Scientist: The target is an ArsR family transcriptional regulator from Pseudomonadota: MSETIRHIVRRAILELLADIGGRHNDAELKLLLQPMGHRVSGREIRADLQQLCDERLVALEAVGGYLIAEITEDGRDCAEGNLVAPGVYRHRVMR

The starting antibody Fv, with heavy (HC) and light (LC) chains each numbered sequentially, is: VH: EVQLEQSGAELMKPGASVKISCKATGYTYTYLRIEWIKQRPGHSLEWIGEIEINYLTKYYNEKVKGKVTFTADASSNTAYMQLSSLTSEDSAVYYCARLPGSDNYWGQGTTLTVSS VL: DIELTQSPATLSVTPGDSVSLSCRASQSIGEFLHWYQQKSHESPRLLIKYADTLESGIPSRFSGSGSGTDFTLSINSVETEDFGVYFCQQGIKPSTTFGGGTKLDIK

Backbone model:
């Protein structure tokens, strides 16, 4: 998967988590991304969550082989286009 | 390409304060976190804390309470770490870094020697 | 804080030997374990990220494995340039921690 596509998927993860709220594991997020047009492998979504966590855009917990994710305030700002972060596709800043 | 360039070595007396700089080049983001790491001779690496240069969000290791102050100059993409009330235990190499994720960049290190 | 325990503290080997270095986390960190090499008076050099992903430019004789709490860095056929100190680092929590290091001596 190209770097640009990975950046777009990471934006989609943030947008999804901002919309649904709460804590969600990687397997659940993988399934929820499919209707949004993003088919990612289990390994790919874990890598994307790891990078988002490294930038403090999501908080992660490792439980029973799952990564449980919850969006942070910075992650929500990034999803809304108010913050431009490494590894996440840049939103259009004007409406 | 991202680069982190730190200020030069410092020789200081006990009780003094010092300010170490870390300039980031090659970044175009409005969100830039810089982490600070201490390494005393013969010891492992110790995380001091982090600062986000543009929003000025700061986190400190509890072990450095009252010792360390982070500041930044967003216009020059420069983070600063100030150490106060220096003792011989502050003698170390100090690194600024972007730790693993899509990034992995370390400054060259700033050696601080506190000697009477 | 998440503690990382590295073993052995020192490992002496002859060039050509294959070695494994251990890092154990005090709680599960998933794959959020990174390995560094540090030579005297140098910044740490990233070797492996996310337990098993080789960093660009690192020789393929280095490999990593593990998840959860037990992790291993392997060096297949050690070369003389491989001596130095090896550190593990966890990245799942904002208060990042490092292991105490394993010194690899060539002899």
């Amino acid at each position: 998967m190209s770097e640009t596509i990975r950046h777009i998927v990471r934006r989609a993860i943030l947008e999804l988590l901002a919309d649904i709220g709460g804590r969600h594991n990687d397997a659940e997020l993988k399934l929820l991304l499919q209707p949004m047009g993003h088919r990612v492998s289990g390994r790919e979504i874990r890598a994307d969550l790891q990078q988002l966590c490294d930038e403090r855009l999501v908080a992660l917990e490792a439980v029973g082989g799952y990564l449980i994710a919850e969006i942070t305030e910075d992650g929500r700002d990034c999803a809304e286009g108010n913050l431009v972060a490494p590894g996440v596709y840049r939103h259009r800043v004007m409406r | 390409e991202v680069q982190l360039e730190q200020s030069g070595a410092e020789l200081m007396k006990p009780g003094a304060s010092v300010k170490i700089s870390c300039k980031a080049t090659g970044y175009t983001y409005t969100y830039l976190r810089i982490e600070w790491i201490k390494q005393r001779p013969g010891h492992s690496l110790e995380w001091i804390g982090e600062i986000e240069i543009n929003y000025l969000t700061k986190y400190y290791n509890e072990k450095v309470k009252g010792k360390v102050t982070f500041t930044a100059d967003a216009s020059s993409n420069t983070a600063y770490m100030q150490l106060s009330s220096l003792t011989s235990e502050d003698s170390a190499v100090y690194y600024c870094a972007r730790l693993p994720g899509s990034d992995n960049y370390w400054g060259q290190g700033t050696t601080l020697t506190v000697s009477s | 804080d998440i503690e990382l325990t590295q073993s052995p503290a020192t490992l002496s080997v002859t060039p050509g030997d294959s070695v494994s270095l251990s890092c154990r986390a005090s709680q599960s960190i998933g794959e959020f374990l990174h390995w560094y090499q540090q030579k005297s008076h140098e910044s740490p050099r990233l070797l492996i990220k996310y337990a098993d992903t080789l960093e660009s430019g690192i020789p393929s004789r280095f490999s990593g494995s593990g998840s959860g709490t037990d992790f291993t860095l392997s060096i297949n056929s050690v070369e003389t340039e491989d001596f130095g100190v090896y550190f593990c680092q966890q990245g799942i929590k904002p208060s990042t921690t490092f292991g105490g290091g394993t010194k690899l001596d060539i002899k």

Colleague: All structures and binding effects here are computed estimates, untested by experiment.

Scientist: HC Thr30 hydrogen-bonds to the backbone of target Val84. Suppose someone swaps in HC T30R. Is that an upgrade for binding?

Colleague: No, a predicted downgrade. The Val84 bonds disappear and the arginine sits near target Arg90, so charge repulsion may contribute.

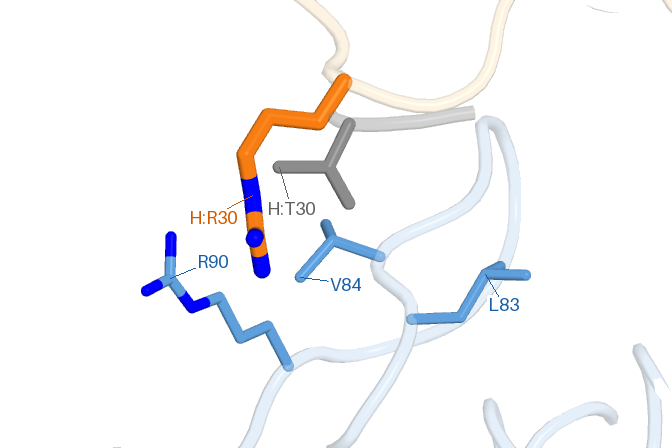
HC T30R near target Val84 and Arg90, with the old side chain gray, the new one orange and target residues blue. Here and below, any dashes link polar atoms that lie close in one sampled model; the text counts only contacts that most of the models share.

Scientist: HC Tyr55 rests against target Leu83 and hydrogen-bonds to the Asn82 backbone. Would HC Y55F tighten or loosen the grip?

Colleague: Loosen it, in the model. Phenylalanine keeps the Leu83 contact but lacks the hydroxyl that reaches Asn82, which suggests that polar tip is useful.

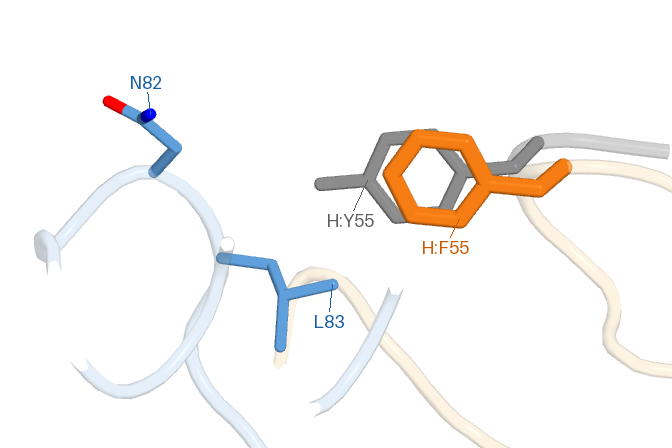
HC Y55F beside target Asn82 and Leu83.

Scientist: HC Glu50 forms a salt bridge with target Arg56. How does HC E50D change affinity?

Colleague: Predicted affinity stays about level, so the starting design remains the current lead. The shorter acid still pairs with Arg56, so either length seems to serve.

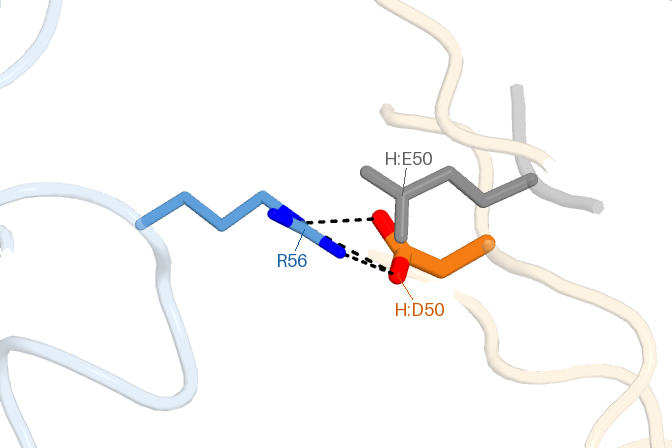
HC E50D beside target Arg56.

Scientist: LC Tyr50 lies against target Gln50 and hydrogen-bonds to Asp54. Is the binder improved by LC Y50F?

Colleague: It appears not; predicted binding worsens sharply. The ring still meets Gln50, but the Asp54 bond is gone. That carboxylate probably needs a hydrogen-bond donor to offset the water it loses on binding.

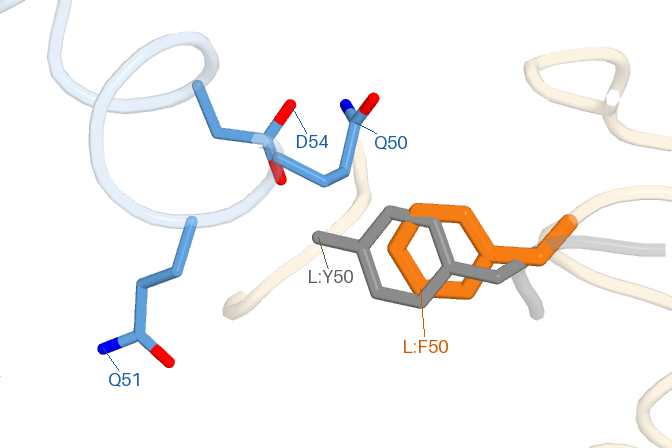
LC Y50F with target Gln50, Gln51 and Asp54.

Scientist: LC Gly30, in the first light-chain loop, just grazes target Ala62. Would LC G30A be an upgrade?

Colleague: Yes, a predicted upgrade, and it becomes the current lead. Alanine brushes target Arg46, Ala62 and Leu67, and LC Glu31 gains a hydrogen bond to target Gln50. The methyl may steady the loop, outweighing the loss of HC Thr30's bonds and a salt bridge to target Arg43.

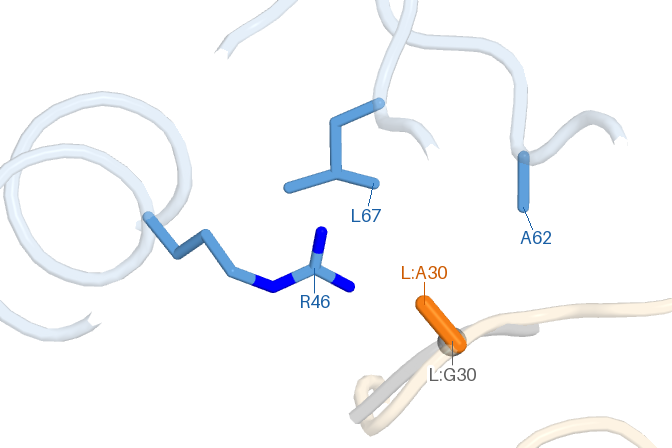
LC G30A among target Arg46, Ala62 and Leu67.

Scientist: HC Tyr31 hydrogen-bonds to target Asp74 and the Glu55 backbone, and lies against Leu83, Ala85 and Pro86. Would HC Y31N tighten or loosen the grip?

Colleague: Loosen it, by prediction. Asparagine keeps only Ala85 and Pro86. It is probably too short to span from that target loop to the helices.

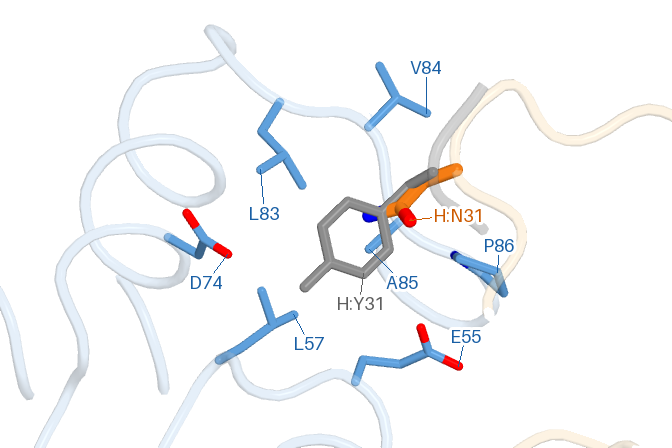
HC Y31N with target Glu55, Asp74 and Leu83 through Pro86.

Scientist: HC Arg33 pairs with target Glu55, bonds to the Asp54 backbone and lies alongside Arg56. How does HC R33F change affinity?

Colleague: It is expected to lower it greatly. The variant cannot be placed reliably on the target, so its contacts are unknown, but phenylalanine can supply neither the charge nor the hydrogen bond.

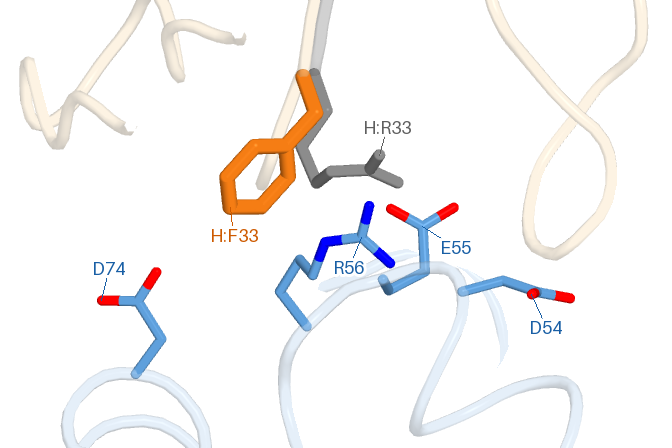
HC R33F, overlaid on the current lead's pose, with target Asp54, Glu55 and Arg56.

Scientist: LC Phe32 nestles against target Gln50, Cys53, Leu60 and Leu67. Is the binder improved by LC F32V?

Colleague: It appears not; modelled binding weakens. Valine reaches only Gln50, so being hydrophobic seems insufficient without the ring's size.

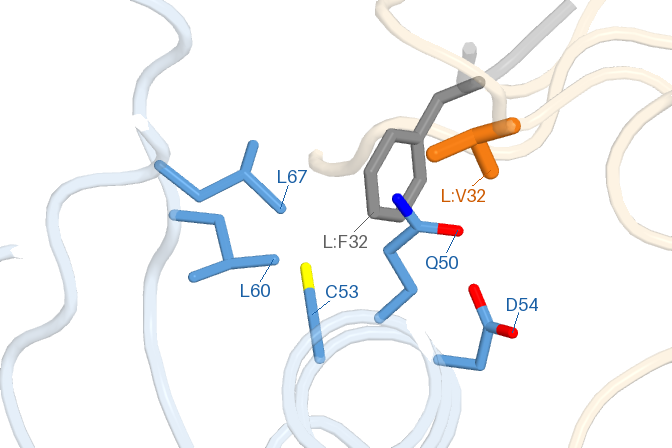
LC F32V with target Gln50, Cys53, Leu60 and Leu67.

Scientist: Suppose that same ring gives way to proline, LC F32P. Is that an upgrade?

Colleague: No, a predicted downgrade. Proline also touches only Gln50. Both small replacements leave the nonpolar patch of Cys53, Leu60 and Leu67, the likely shared cost.

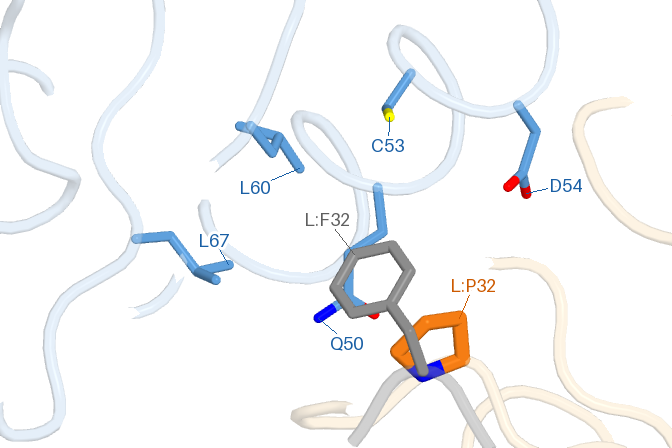
LC F32P with target Gln50, Cys53, Leu60 and Leu67.

Scientist: HC Ser102, in the third heavy-chain loop, skims target Gln51. Would HC S102D tighten or loosen the grip?

Colleague: Loosen it severely, the prediction says. No dependable bound arrangement emerges, so the cause is uncertain, though target Asp54 and Glu55 could repel an added acid.

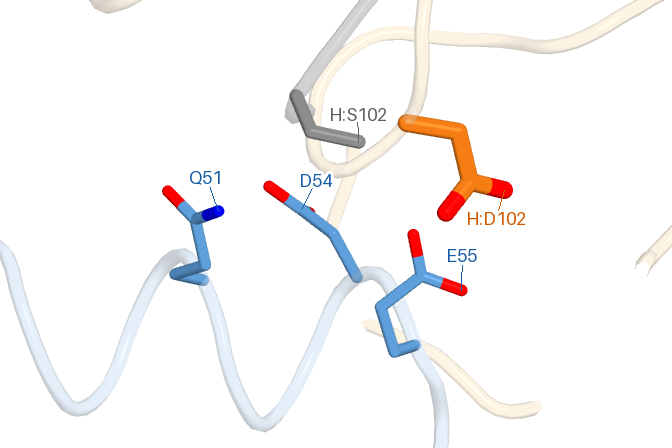
HC S102D, overlaid on the current lead's pose, with target Gln51, Asp54 and Glu55.

Scientist: LC Ile92 touches Leu60 and Glu61 on a target strand. How does LC I92Y change affinity?

Colleague: Computed affinity hardly moves, so isoleucine stays. Tyrosine instead leans on target Ala62 and bonds to its backbone, apparently an even trade.

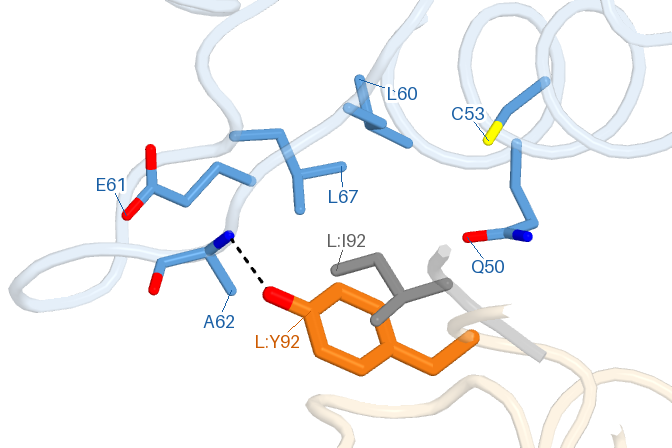
LC I92Y along target Leu60, Glu61 and Ala62.

Scientist: LC Gly91 makes glancing contact with target Cys53 and Asp54. Is the binder improved by LC G91S?

Colleague: It appears so in the model, and the edit joins the current lead. Serine's own contacts remain faint, but hydrogen bonds appear from the HC Gly101 backbone to target Asp54 and from HC Ser102 to target Gln51. The benefit may come from positioning that heavy-chain loop.

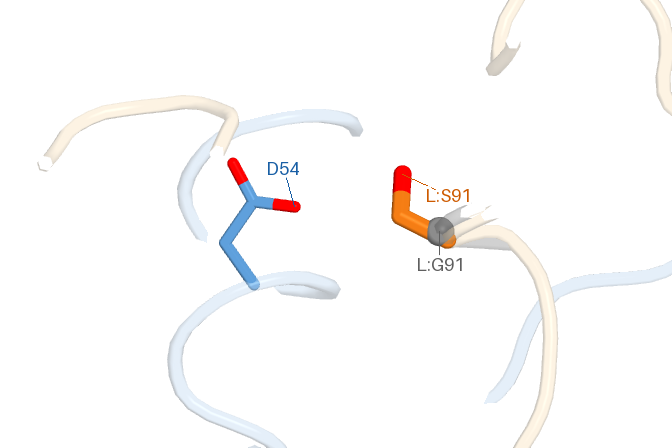
LC G91S beside target Asp54.

Scientist: HC Arg98 forms a salt bridge with target Glu55, while HC Gly101 and LC Tyr50 bond to target Asp54. Would HC R98V + HC G101A + LC Y50E be an upgrade?

Colleague: No, a large predicted downgrade. The binder shifts, and although alanine keeps the backbone bond, neither valine nor glutamate finds a lasting contact. Removing partners of the target's two acids is a plausible cause, but the edits' shares cannot be separated.

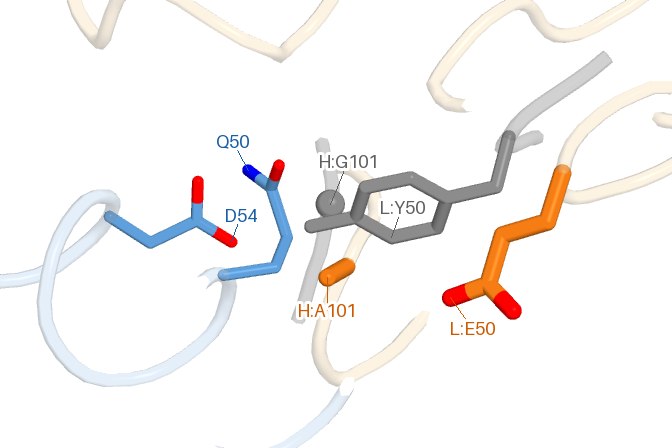
HC G101A + LC Y50E with target Gln50 and Asp54.

Scientist: HC Glu52, in the second heavy-chain loop, has no consistent target contact. Would HC E52K tighten or loosen the grip?

Colleague: Loosen it, as modelled. Lysine pairs with target Asp74 and bonds to the Glu55 backbone, but HC Tyr31 loses its bonds to those same partners. The new contacts seem to displace existing ones.

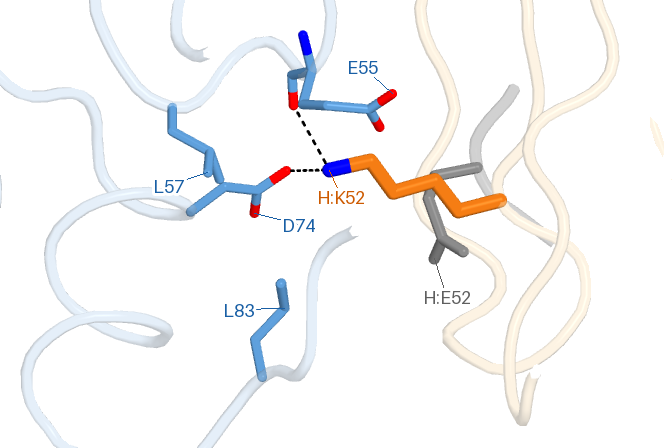
HC E52K with target Glu55 and Asp74.

Scientist: HC Tyr31 spans target Glu55, Asp74 and the Ala85 loop. LC Ile92 now touches target Leu60 and Ala62, and LC Lys93 touches target Glu61. How does HC Y31I + LC I92L + LC K93R change affinity?

Colleague: It lowers predicted affinity substantially. The new isoleucine keeps only Ala85, leucine keeps Leu60, and arginine sits against the like-charged target Arg56. Losing tyrosine's reach would fit the HC Y31N step, though any of the three may contribute.

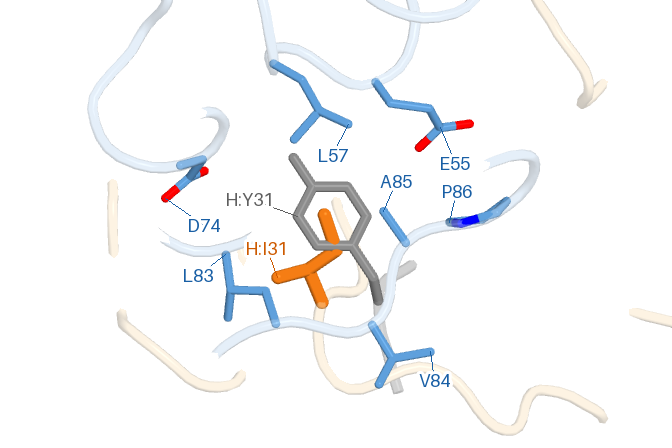
HC Y31I with target Glu55, Asp74 and Leu83 through Pro86.

Scientist: HC Glu52 still lacks a steady partner, HC Pro100 grazes target Asp54, and LC Thr96 grazes target Arg56. Is the binder improved by HC E52K + HC P100S + LC T96L?

Colleague: It appears so; predicted binding strengthens, and all three enter the current lead. Lysine again engages target Asp74 and the Glu55 backbone, but the displaced HC Tyr31 now bonds to Glu55's side chain. Serine lightly touches target Gln51, Asp54 and Glu55, and leucine brushes Arg56. Since lysine alone is unfavorable, one or both companions presumably matter, though their faint contacts don't show how.

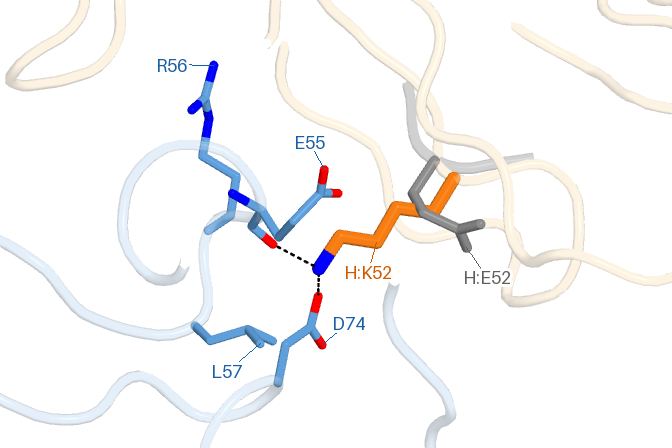
HC E52K within the combined edit, with target Glu55, Arg56 and Asp74.

Scientist: HC Lys52 holds those two partners, while LC Ala30 skims target Arg46, Ala62 and Leu67, and LC Ser91 skims target Cys53 and Asp54. Would HC K52E + LC A30G + LC S91N be an upgrade?

Colleague: No, a predicted downgrade. Asparagine gains a bond to Asp54, but the lysine's contacts vanish, glycine grazes only Ala62, and HC Glu35 loses a salt bridge to target Arg56. Undoing two retained edits may explain it, though the asparagine's own effect is unknown.

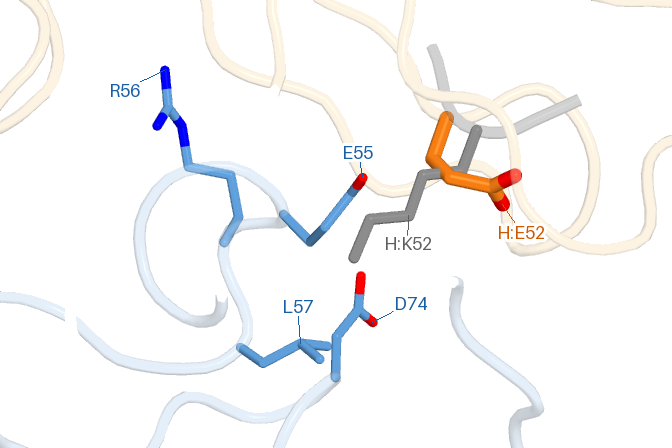
HC K52E with target Glu55, Arg56 and Asp74.

Scientist: Which design comes out best overall?

Colleague: The one with HC E52K + HC P100S + LC G30A + LC G91S + LC T96L, predicted to bind far better than the start, with a confidently modelled interface: VH: EVQLEQSGAELMKPGASVKISCKATGYTYTYLRIEWIKQRPGHSLEWIGEIKINYLTKYYNEKVKGKVTFTADASSNTAYMQLSSLTSEDSAVYYCARLSGSDNYWGQGTTLTVSS VL: DIELTQSPATLSVTPGDSVSLSCRASQSIAEFLHWYQQKSHESPRLLIKYADTLESGIPSRFSGSGSGTDFTLSINSVETEDFGVYFCQQSIKPSLTFGGGTKLDIK

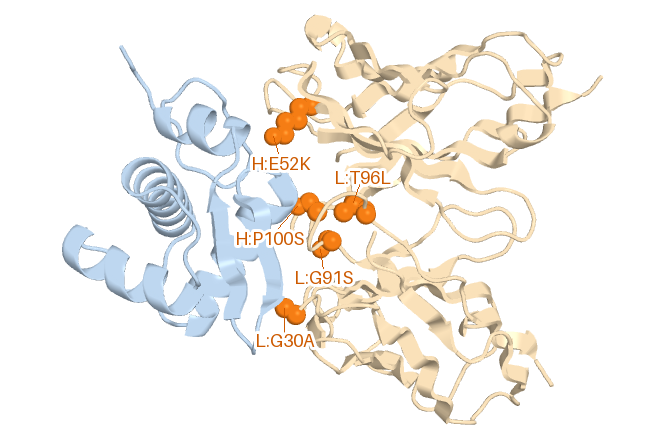
The final complex, with the target pale blue, the binder pale orange and side chains that differ from the start as orange spheres.

Scientist: So what does this target want from a binder?

Colleague: The predictions favor donors and positive charges around its acids. LC Tyr50's hydroxyl and the HC Gly101 backbone serve target Asp54, while HC Arg33 and HC Arg98 pair with target Glu55. HC Lys52 reaches target Asp74, but is favored only in combination. Target Arg56 takes acids, HC Glu35 and either glutamate or aspartate at HC position 50.

They also favor aromatic reach: LC Phe32 over target Cys53, Leu60 and Leu67, and HC Tyr31 and HC Tyr55 along the target's Leu83 to Pro86 loop. At LC positions 30 and 91, alanine and serine respectively are preferred to glycine. They argue against shrinking the rings at HC 31 and LC 32, removing hydrogen-bonding tyrosine hydroxyls, and adding an acid near target Asp54 and Glu55 or an arginine near target Arg90.